# Fitting a nanobody to a DUF1330 domain-containing protein

How do you cover a surface that is partly oily and partly charged? Nonpolar side chains gain from being shielded from water, while charged ones give up water reluctantly unless offered a partner. That is the problem at this helix-and-strand site on a DUF1330 domain-containing protein from Enterobacteriaceae. Nothing here has been tested at the bench: the structures and all effects on binding are computed predictions.

Our target sequence: MLHDKSAYLVGNFTITNPLLMKEYLAQAGPLVQTFGGKMVLSTDALKPLEGSAQAVFIIIQFPDMEKASSFYQSEEYAPVKQLRIEATTGGFLALTDDQSAHN

Our starting binder, a 124-residue nanobody: QVQLVESGGGLVQAGDSLRVSCAGSGFFFGFYTLGWFRQAPGKEREFVASISRRGSTEYADSVRGRFTISRDNAESMMYLQMNSLKPEDTAVYYCAASLDLSGRLLRPESADYWGQGTQVTVSS

The two are predicted to dock like this:
């Protein structure tokens, strides 16, 4: 059976401007969905056990890495990305696949 | 585009149970405060139940103990389990979502998005 592996955008951050974050969410949601993204985990109460991390943690699943990269690099997302950057601090965003997945 | 679509409404008899569902296509479903409102003919839309991002719930007094709101963020679904239905529960039921991270969803003007509604009719 041949098919692409799902890709995951993993985000960890702290919200510092809730009203600006609201504006971000309204604009980013439709864009992520256009690229086939689906939120599969979200919390604002991440509890670090070892190391450090921010309170908000999200995982967005995309059909494949091409879709995930295209979303992040799209012209439509560029100004929307700036809203998130201004509304948050700390943490990271990263892309990955699931190396344990069997095709 | 953010969309909310209700389903599961219908005609039931007093005392019956019914489960209505709300499917959300908005990507950040897990960040929304969600709620159910209802509107009977000739009346204003009224609060029924809400559920916060973290799962904290609130209920109108008229439904407390009979209705249960829940959410499944992984599937982008919200549910309202309605038990011991009464004729006065007859209304169009609307799901609603609010992106206001600091607010509660207890009044219609606090909702940012609405579904189109599903009819629930309870015959005596």
């Amino acid at each position: 059976m041949l098919h692409d592996k799902s890709a995951y955008l993993v985000g960890n951050f702290t919200i510092t401007n809730p009203l600006l974050m609201k504006e971000y969410l309204a604009q980013a949601g439709p864009l992520v969905q256009t690229f086939g993204g689906k939120m599969v985990l979200s919390t604002d109460a991440l509890k670090p056990l070892e190391g450090s991390a921010q309170a908000v943690f999200i995982i967005i699943q995309f059909p494949d890495m091409e879709k995930a990269s295209s979303f992040y690099q799209s012209e439509e997302y560029a100004p929307v990305k700036q809203l998130r950057i201004e509304a948050t601090t700390g943490g990271f965003l990263a892309l990955t696949d699931d190396q344990s997945a069997h095709n | 585009q953010v969309q909310l679509v209700e389903s599961g409404g219908g005609l039931v008899q007093a005392g019956d149970s019914l489960r209505v569902s709300c499917a959300g296509s908005g990507f950040f479903f897990g960040f929304y405060t969600l709620g159910w409102f209802r509107q009977a003919p000739g009346k204003e839309r009224e609060f029924v139940a809400s559920i916060s991002r973290r799962g904290s719930t609130e209920y109108a007094d008229s439904v407390r103990g009979r209705f249960t709101i829940s959410r499944d963020n992984a599937e982008s679904m919200m549910y309202l389990q309605m038990n011991s239905l009464k004729p006065e529960d007859t209304a169009v039921y609307y799901c609603a979502a609010s992106l206001d991270l600091s607010g509660r969803l207890l009044r219609p003007e606090s909702a940012d998005y609405w579904g189109q509604g599903t009819q629930v009719t309870v015959s005596s």

Numbering runs sequentially along each chain, without an antibody scheme. At the outset, the binder's CDR1 loop lays Phe27, Phe28 and Phe31 on a largely nonpolar target patch that includes Leu25, Val32, Met39, Ile58 and Ile60. In CDR2, Arg53 and Arg54 form salt bridges with target Asp44. CDR3 sets Leu101 against target Ile15 and Met21, and meets target Lys22 with Leu99 and a salt bridge from Asp112.

Every substitution is in the binder. Each mutant is made from, and compared with, the best design so far, which we call the incumbent.

## 1. Position 27

We begin with aspartate in place of Phe27, and the modelled interaction gets weaker. The CDR1 phenylalanine lies across target Gly29, Val32, Gly37, Lys38, Met39 and Ile60, whereas the mutant cannot be placed reliably. A short, charged side chain is probably a poor cover for so nonpolar a surface.

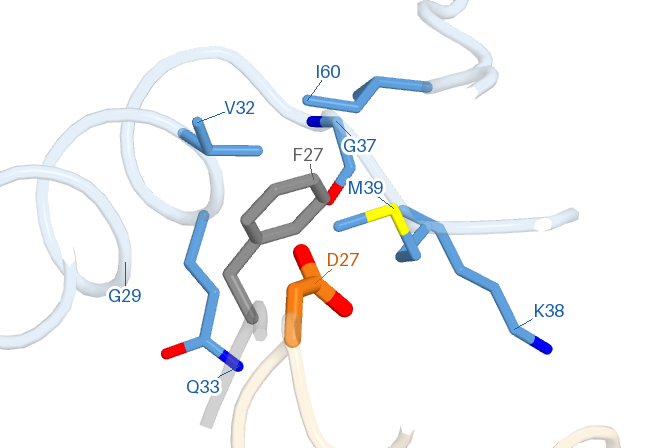
Aspartate (orange) in place of Phe27 (gray), with target residues in blue, including Val32, Met39 and Ile60. These views use one predicted model apiece and draw its polar contacts as dashes; the discussion ignores those that don't recur across predictions.

## 2. Positions 27, 30 and 31

Now take lysine in place of Phe27, serine in place of Gly30 and tyrosine in place of Phe31. The calculation strongly disfavors this mutant and finds no dependable binding geometry. In the incumbent, Gly30 only grazes target Ser42, while Phe31 rests on target Leu25, Ser42 and Ile58. Adding polarity at both phenylalanine positions may be the trouble, but we cannot separate the three substitutions.

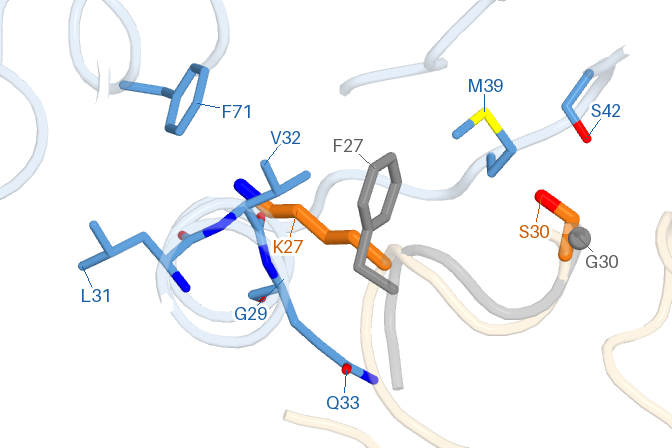
Lysine in place of Phe27 and serine in place of Gly30, overlaid on the earlier pose near target Val32, Met39 and Ser42.

## 3. Positions 26, 28 and 99

With serine in place of Gly26, tyrosine in place of Phe28 and proline in place of Leu99, the modelled interaction gets much weaker. Gly26 skims target Gln33, Phe28 sits on target Leu25, Ala28, Gly29 and Met39, and Leu99 leans on target Lys22. The mutant's placement is uncertain. A buried hydroxyl or a proline-constrained CDR3 could each be responsible.

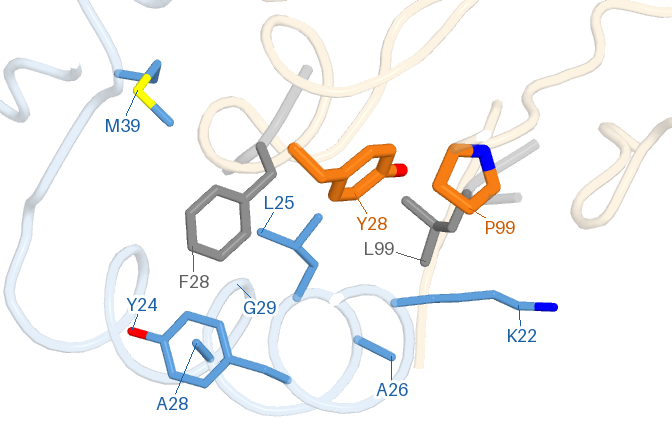
Tyrosine in place of Phe28 and proline in place of Leu99, near target Lys22, Leu25 and Met39.

## 4. Position 99

Alanine in place of Leu99 is favored by the calculation. The methyl group still touches target Lys22, and contacts shift elsewhere. Binder Phe28 gains target Val32 and Ile60, and binder Leu101 gains target Pro18, while binder Phe27 lets go of target Gly29, Val32 and Gly37. Trimming CDR3 seems to let Phe28 settle further into the patch. This mutant becomes the incumbent.

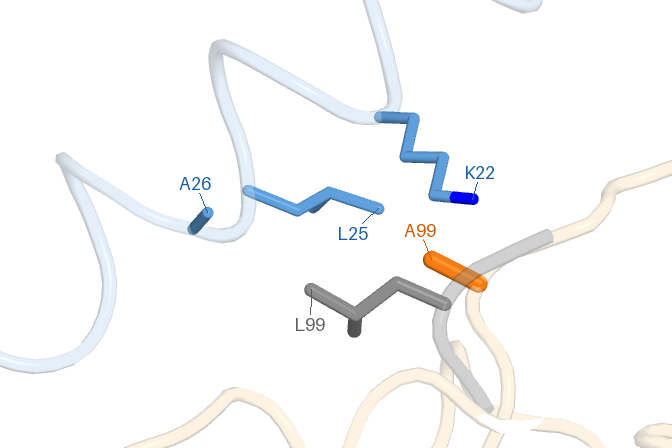
Alanine in place of Leu99, beside target Lys22, Leu25 and Ala26.

## 5. Position 110

Threonine in place of Ser110 makes the modelled interaction stronger. The serine has no persistent target contact, and the threonine merely brushes target Lys22. Meanwhile binder Leu101 trades target Ile15 for Leu25, and binder Phe31 loses target Ser42. These contacts offer no clear explanation, though a branched side chain might steady CDR3. We carry Thr110 forward.

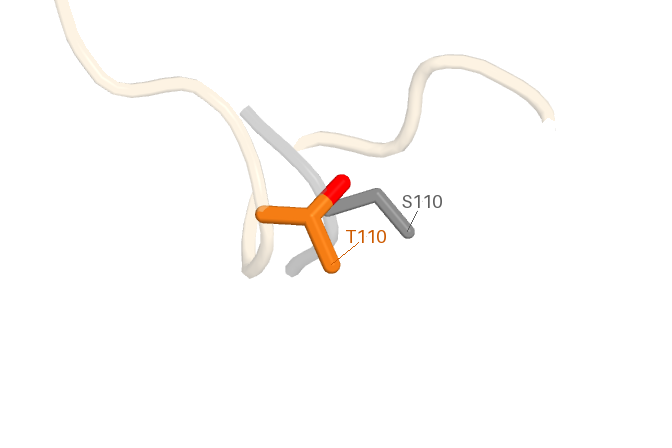
Threonine in place of Ser110, with no target residue close enough to be drawn.

## 6. Positions 28, 53 and 54

Next come histidine in place of Phe28, lysine in place of Arg53 and histidine in place of Arg54, a combination the calculation heavily disfavors. The incumbent's Phe28 is nestled among nonpolar target residues, and both arginines pair with target Asp44. The mutant has no convincing pose. Histidine is more polar than phenylalanine and mostly uncharged at neutral pH, so both the packing and the charge pairing may suffer.

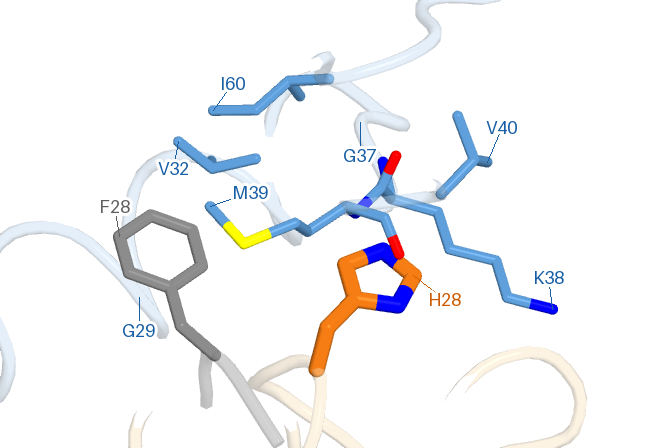
Histidine in place of Phe28, overlaid on the earlier pose near target Val32, Met39 and Ile60.

## 7. Positions 101, 102 and 104

Put valine in place of Leu101, threonine in place of Ser102 and alanine in place of Arg104, and the modelled interaction gets stronger. Leu101 reaches target Pro18, Met21, Lys22 and Leu25, but valine keeps only Lys22. Thr102 now meets target Pro18, where serine had no lasting contact. Position 104 stays clear of the target either way. Compact, branched residues may suit this helix, although no single substitution can take the credit. All three enter the incumbent.

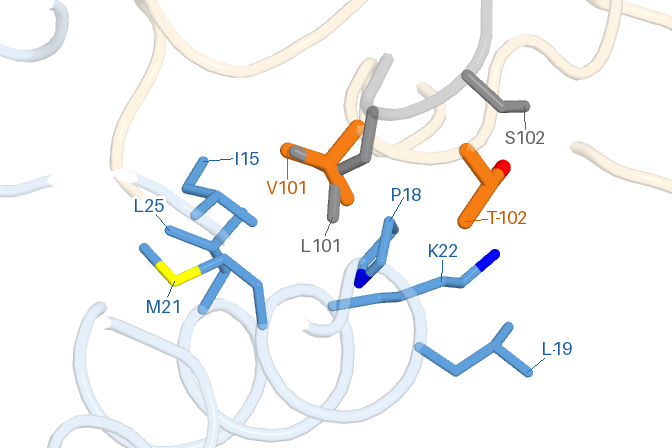
Valine in place of Leu101 and threonine in place of Ser102, near target Pro18, Met21, Lys22 and Leu25.

## 8. Positions 31, 53 and 54

This mutant has tyrosine in place of Phe31, aspartate in place of Arg53 and tyrosine in place of Arg54. Its modelled interaction is far weaker, with no trustworthy pose. In the incumbent, Phe31 covers target Leu25, Met39, Val56 and Ile58, Arg53 rests against target Asp44, and Arg54 forms a salt bridge with it. Plausibly, replacing two positive charges with a negative one repels Asp44, and the hydroxyl at 31 may add to the cost.

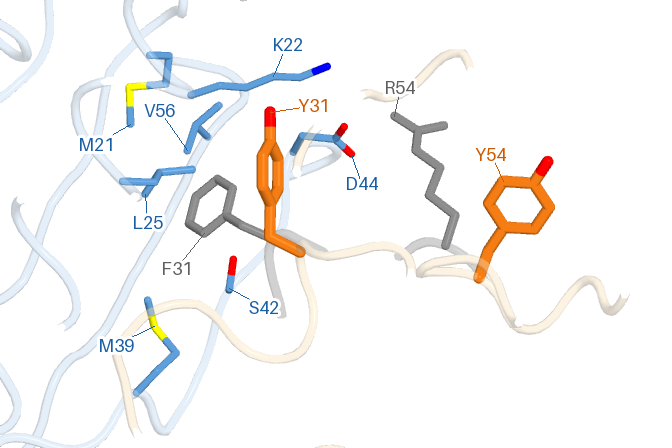
Tyrosine in place of both Phe31 and Arg54, near target Leu25, Met39, Asp44 and Val56.

## 9. Positions 27, 28 and 31

What about serine in place of Phe27, leucine in place of Phe28 and isoleucine in place of Phe31? The calculation disfavors them by a wide margin and cannot settle on a pose. By now Phe27 only grazes target Gly29, while the other two rings cover the nonpolar patch. Leucine and isoleucine are oily too, so ring size and flatness may matter, though Ser27 clouds that inference.

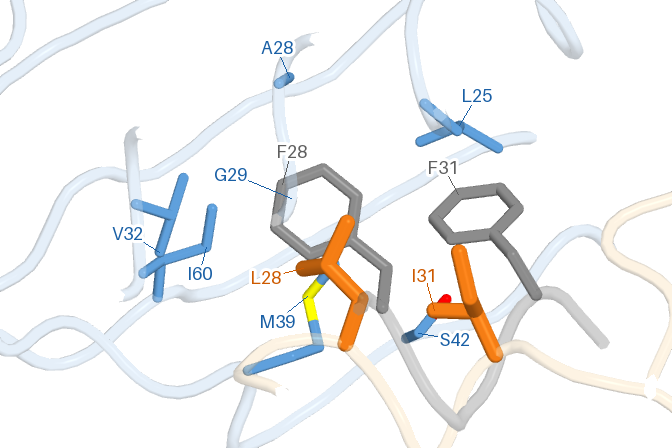
Leucine in place of Phe28 and isoleucine in place of Phe31, near target Leu25, Val32, Met39 and Ile60.

## 10. Position 99

Phenylalanine in place of Ala99 weakens the modelled interaction. The ring keeps target Lys22 and adds target Leu25, and binder Glu75 gains a salt bridge to target Lys38. But binder Val101 and Thr102 lose target Lys22 and Pro18, respectively, and a backbone hydrogen bond between binder Gln1 and target Gln33 disappears. Since alanine also outdoes leucine, bulk here probably keeps the neighbors from seating well.

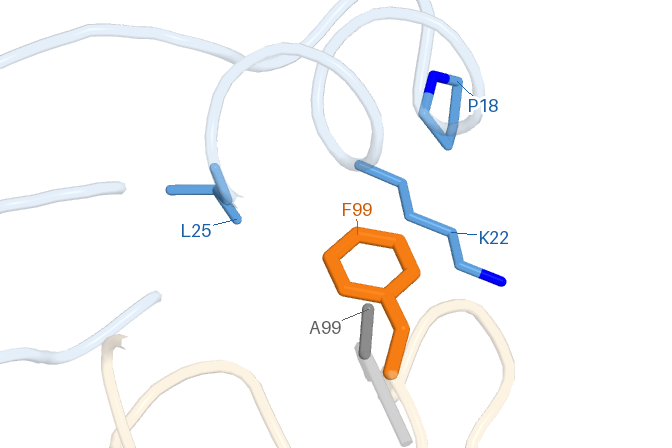
Phenylalanine in place of Ala99, near target Pro18, Lys22 and Leu25.

## 11. Position 28

With tryptophan in place of Phe28, the modelled interaction becomes much weaker. Yet the indole retains target Leu25, Ala28, Gly29, Val32, Met39 and Ile60 and adds Tyr24, while binder Phe31 regains target Ser42. The contacts alone do not explain the loss. The larger ring may fit only with strain, or bury its NH without a partner.

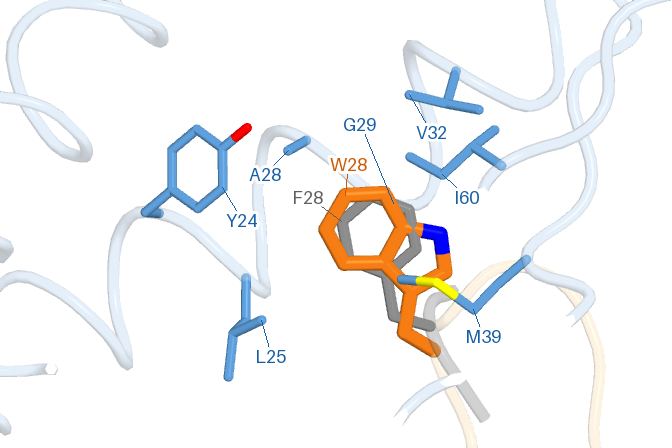
Tryptophan in place of Phe28, among target Tyr24, Leu25, Val32, Met39 and Ile60.

## 12. Position 112

Glycine in place of Asp112 is strongly disfavored by the calculation. The aspartate forms a salt bridge with target Lys22, and without it the binder's position becomes uncertain. That charge pair likely anchors CDR3, though glycine may also loosen the loop.

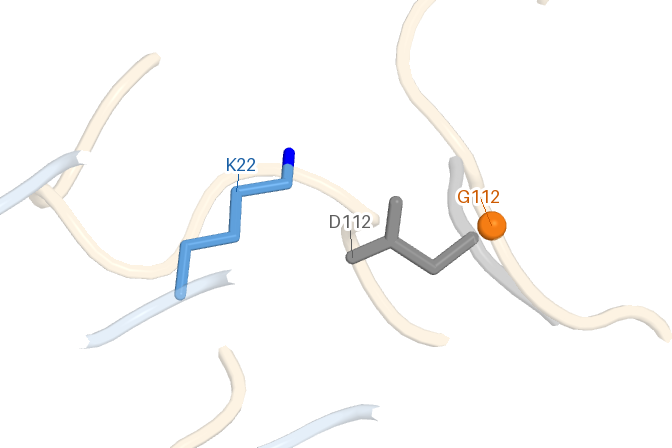
Glycine in place of Asp112, overlaid on the earlier pose beside target Lys22.

## 13. Position 53

Here we have leucine in place of Arg53, and a weaker modelled interaction. Arginine lies against target Asp44, which leucine hardly reaches, and binder Gln1 loses its hydrogen bond to target Gln33. Even without a salt bridge, a long, positive side chain seems the better neighbor for a carboxylate.

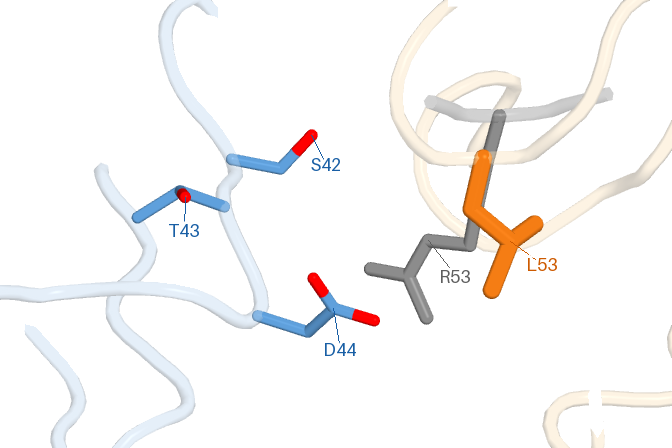
Leucine in place of Arg53, near target Ser42, Thr43 and Asp44.

## 14. Positions 32, 98 and 112

Combining glycine in place of Tyr32, asparagine in place of Ser98 and glutamate in place of Asp112 greatly weakens the modelled interaction. No reliable pose emerges. The incumbent's Tyr32 lightly touches target Leu25 and Ala26, and its Ser98 makes no regular contact. Glutamate preserves the charge that pairs with target Lys22, so its extra length may be awkward, or the other substitutions may unsettle the loops.

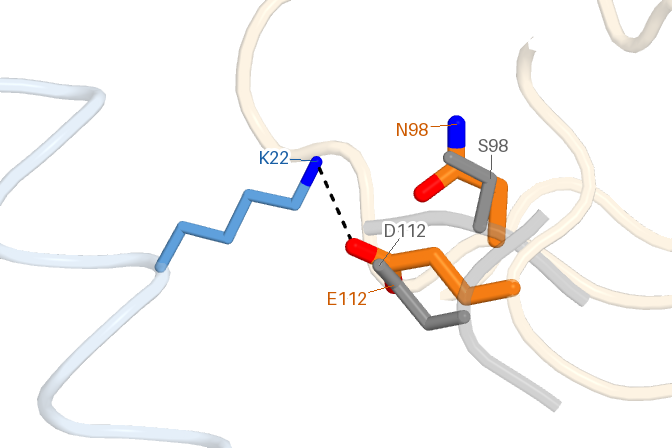
Glutamate in place of Asp112 and asparagine in place of Ser98, with target Lys22.

## 15. Position 112

For arginine in place of Asp112, the modelled interaction is far weaker. The partner of target Lys22 gives way to a like charge, and the complex has no well-defined arrangement. Together with the glycine mutant, this suggests that the negative charge itself matters.

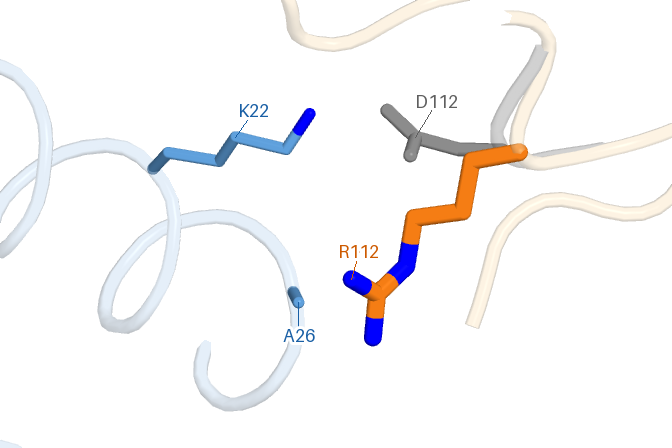
Arginine in place of Asp112, overlaid on the earlier pose near target Lys22 and Ala26.

## 16. Position 26

The calculation disfavors phenylalanine in place of Gly26. Glycine skims target Gly29, Pro30 and Gln33, but the new ring finds no steady partner. Binder Phe27 gains target Gly29, Val32 and Gln33, while binder Phe28 loses target Val32 and Ile60, and the Gln1 hydrogen bond goes. This partly reverses the shift seen with Ala99, suggesting that the seating of Phe28 counts for more than that of Phe27.

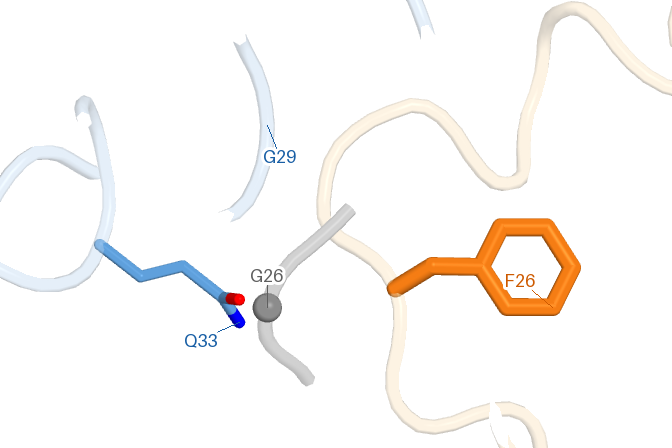
Phenylalanine in place of Gly26, near target Gly29 and Gln33.

## 17. Position 102

Phenylalanine in place of Thr102 leaves the modelled interaction much weaker. The ring keeps target Pro18 and extends to Leu19, while binder Val101 slips from target Lys22 to Met21. The added bulk may push this stretch of CDR3 out of register with the helix.

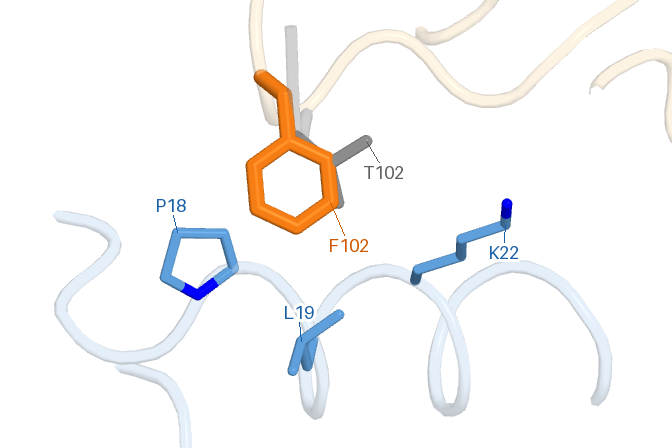
Phenylalanine in place of Thr102, near target Pro18, Leu19 and Lys22.

## 18. Position 102

Arginine in place of Thr102 is disfavored by the calculation. It too spans target Pro18 and Leu19, and binder Val101 again moves from target Lys22 to Met21. Two chemically different residues produce the same shift, which points to size. Arginine's flexibility may explain why it costs less than phenylalanine.

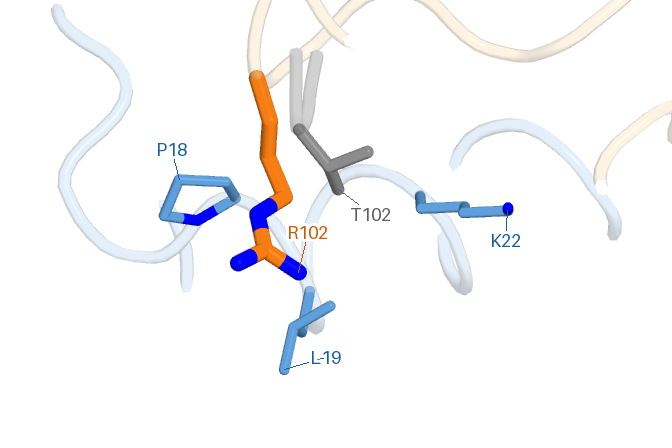
Arginine in place of Thr102, near target Pro18, Leu19 and Lys22.

## 19. Positions 27, 28 and 31

With leucine in place of Phe27, tryptophan in place of Phe28 and tyrosine in place of Phe31, the modelled interaction gets far weaker. The binder shifts, and Leu27 spreads over target Gly29, Val32, Gln33, Lys38 and Met39. Trp28 hydrogen-bonds to the backbone of target Leu25 but loses Ala28, Val32 and Ile60, and Tyr31 keeps only target Leu25. Binder Gln1 and Val101 also lose their contacts. The new bond apparently cannot repay the lost packing, and we know that Trp28 is costly even alone.

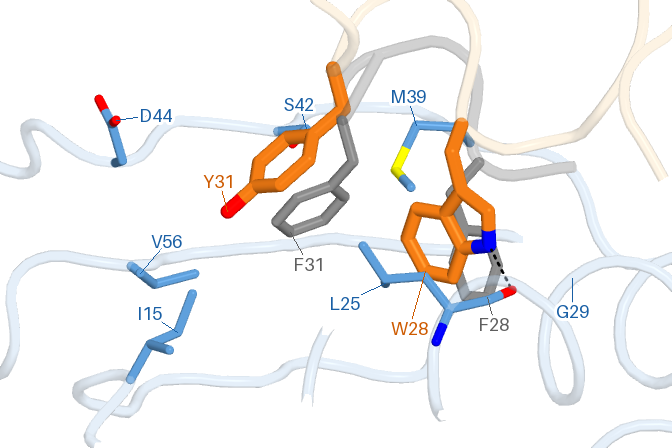
Tryptophan in place of Phe28 and tyrosine in place of Phe31, near target Leu25, Met39 and Val56.

## What this target wants from a binder

The overall best is mutant 7, whose modelled interaction is far stronger than that of the starting nanobody. It carries Ala99, Val101, Thr102, Ala104 and Thr110, all in CDR3, and its interface is predicted with confidence.

Its sequence: QVQLVESGGGLVQAGDSLRVSCAGSGFFFGFYTLGWFRQAPGKEREFVASISRRGSTEYADSVRGRFTISRDNAESMMYLQMNSLKPEDTAVYYCAASADVTGALLRPETADYWGQGTQVTVSS

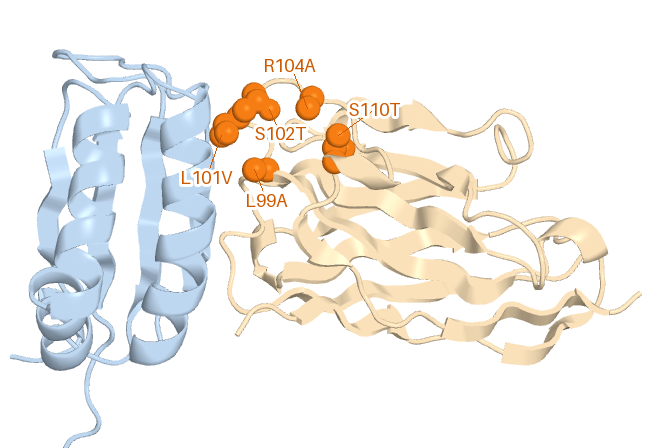
The whole final complex, with the target pale blue, the binder pale orange and the side chains that differ from the start as orange spheres.

The predictions favor phenylalanine at binder positions 28 and 31, covering the target patch of Leu25, Val32, Met39, Val56, Ile58 and Ile60. The evidence is more direct for 28, since 31 changes only alongside other positions. They also favor complementary charges: Asp112 for target Lys22, and Arg53 and Arg54 for target Asp44. Backbone hydrogen bonds link binder Gln1 and Ala74 to target Gln33 and Lys38, respectively.

Along the target helix bearing Pro18 and Lys22, the calculation prefers compact side chains: alanine at binder position 99 and, tested as part of one group, valine at 101 and threonine at 102. It also prefers threonine at 110, for reasons that remain unclear.

On these predictions, avoid bulk at binder positions 26, 99 and 102, aspartate at 27, tryptophan at 28, and losing the charge at 53 or 112. Here, a side chain that touches more of the target often gives a weaker modelled interaction.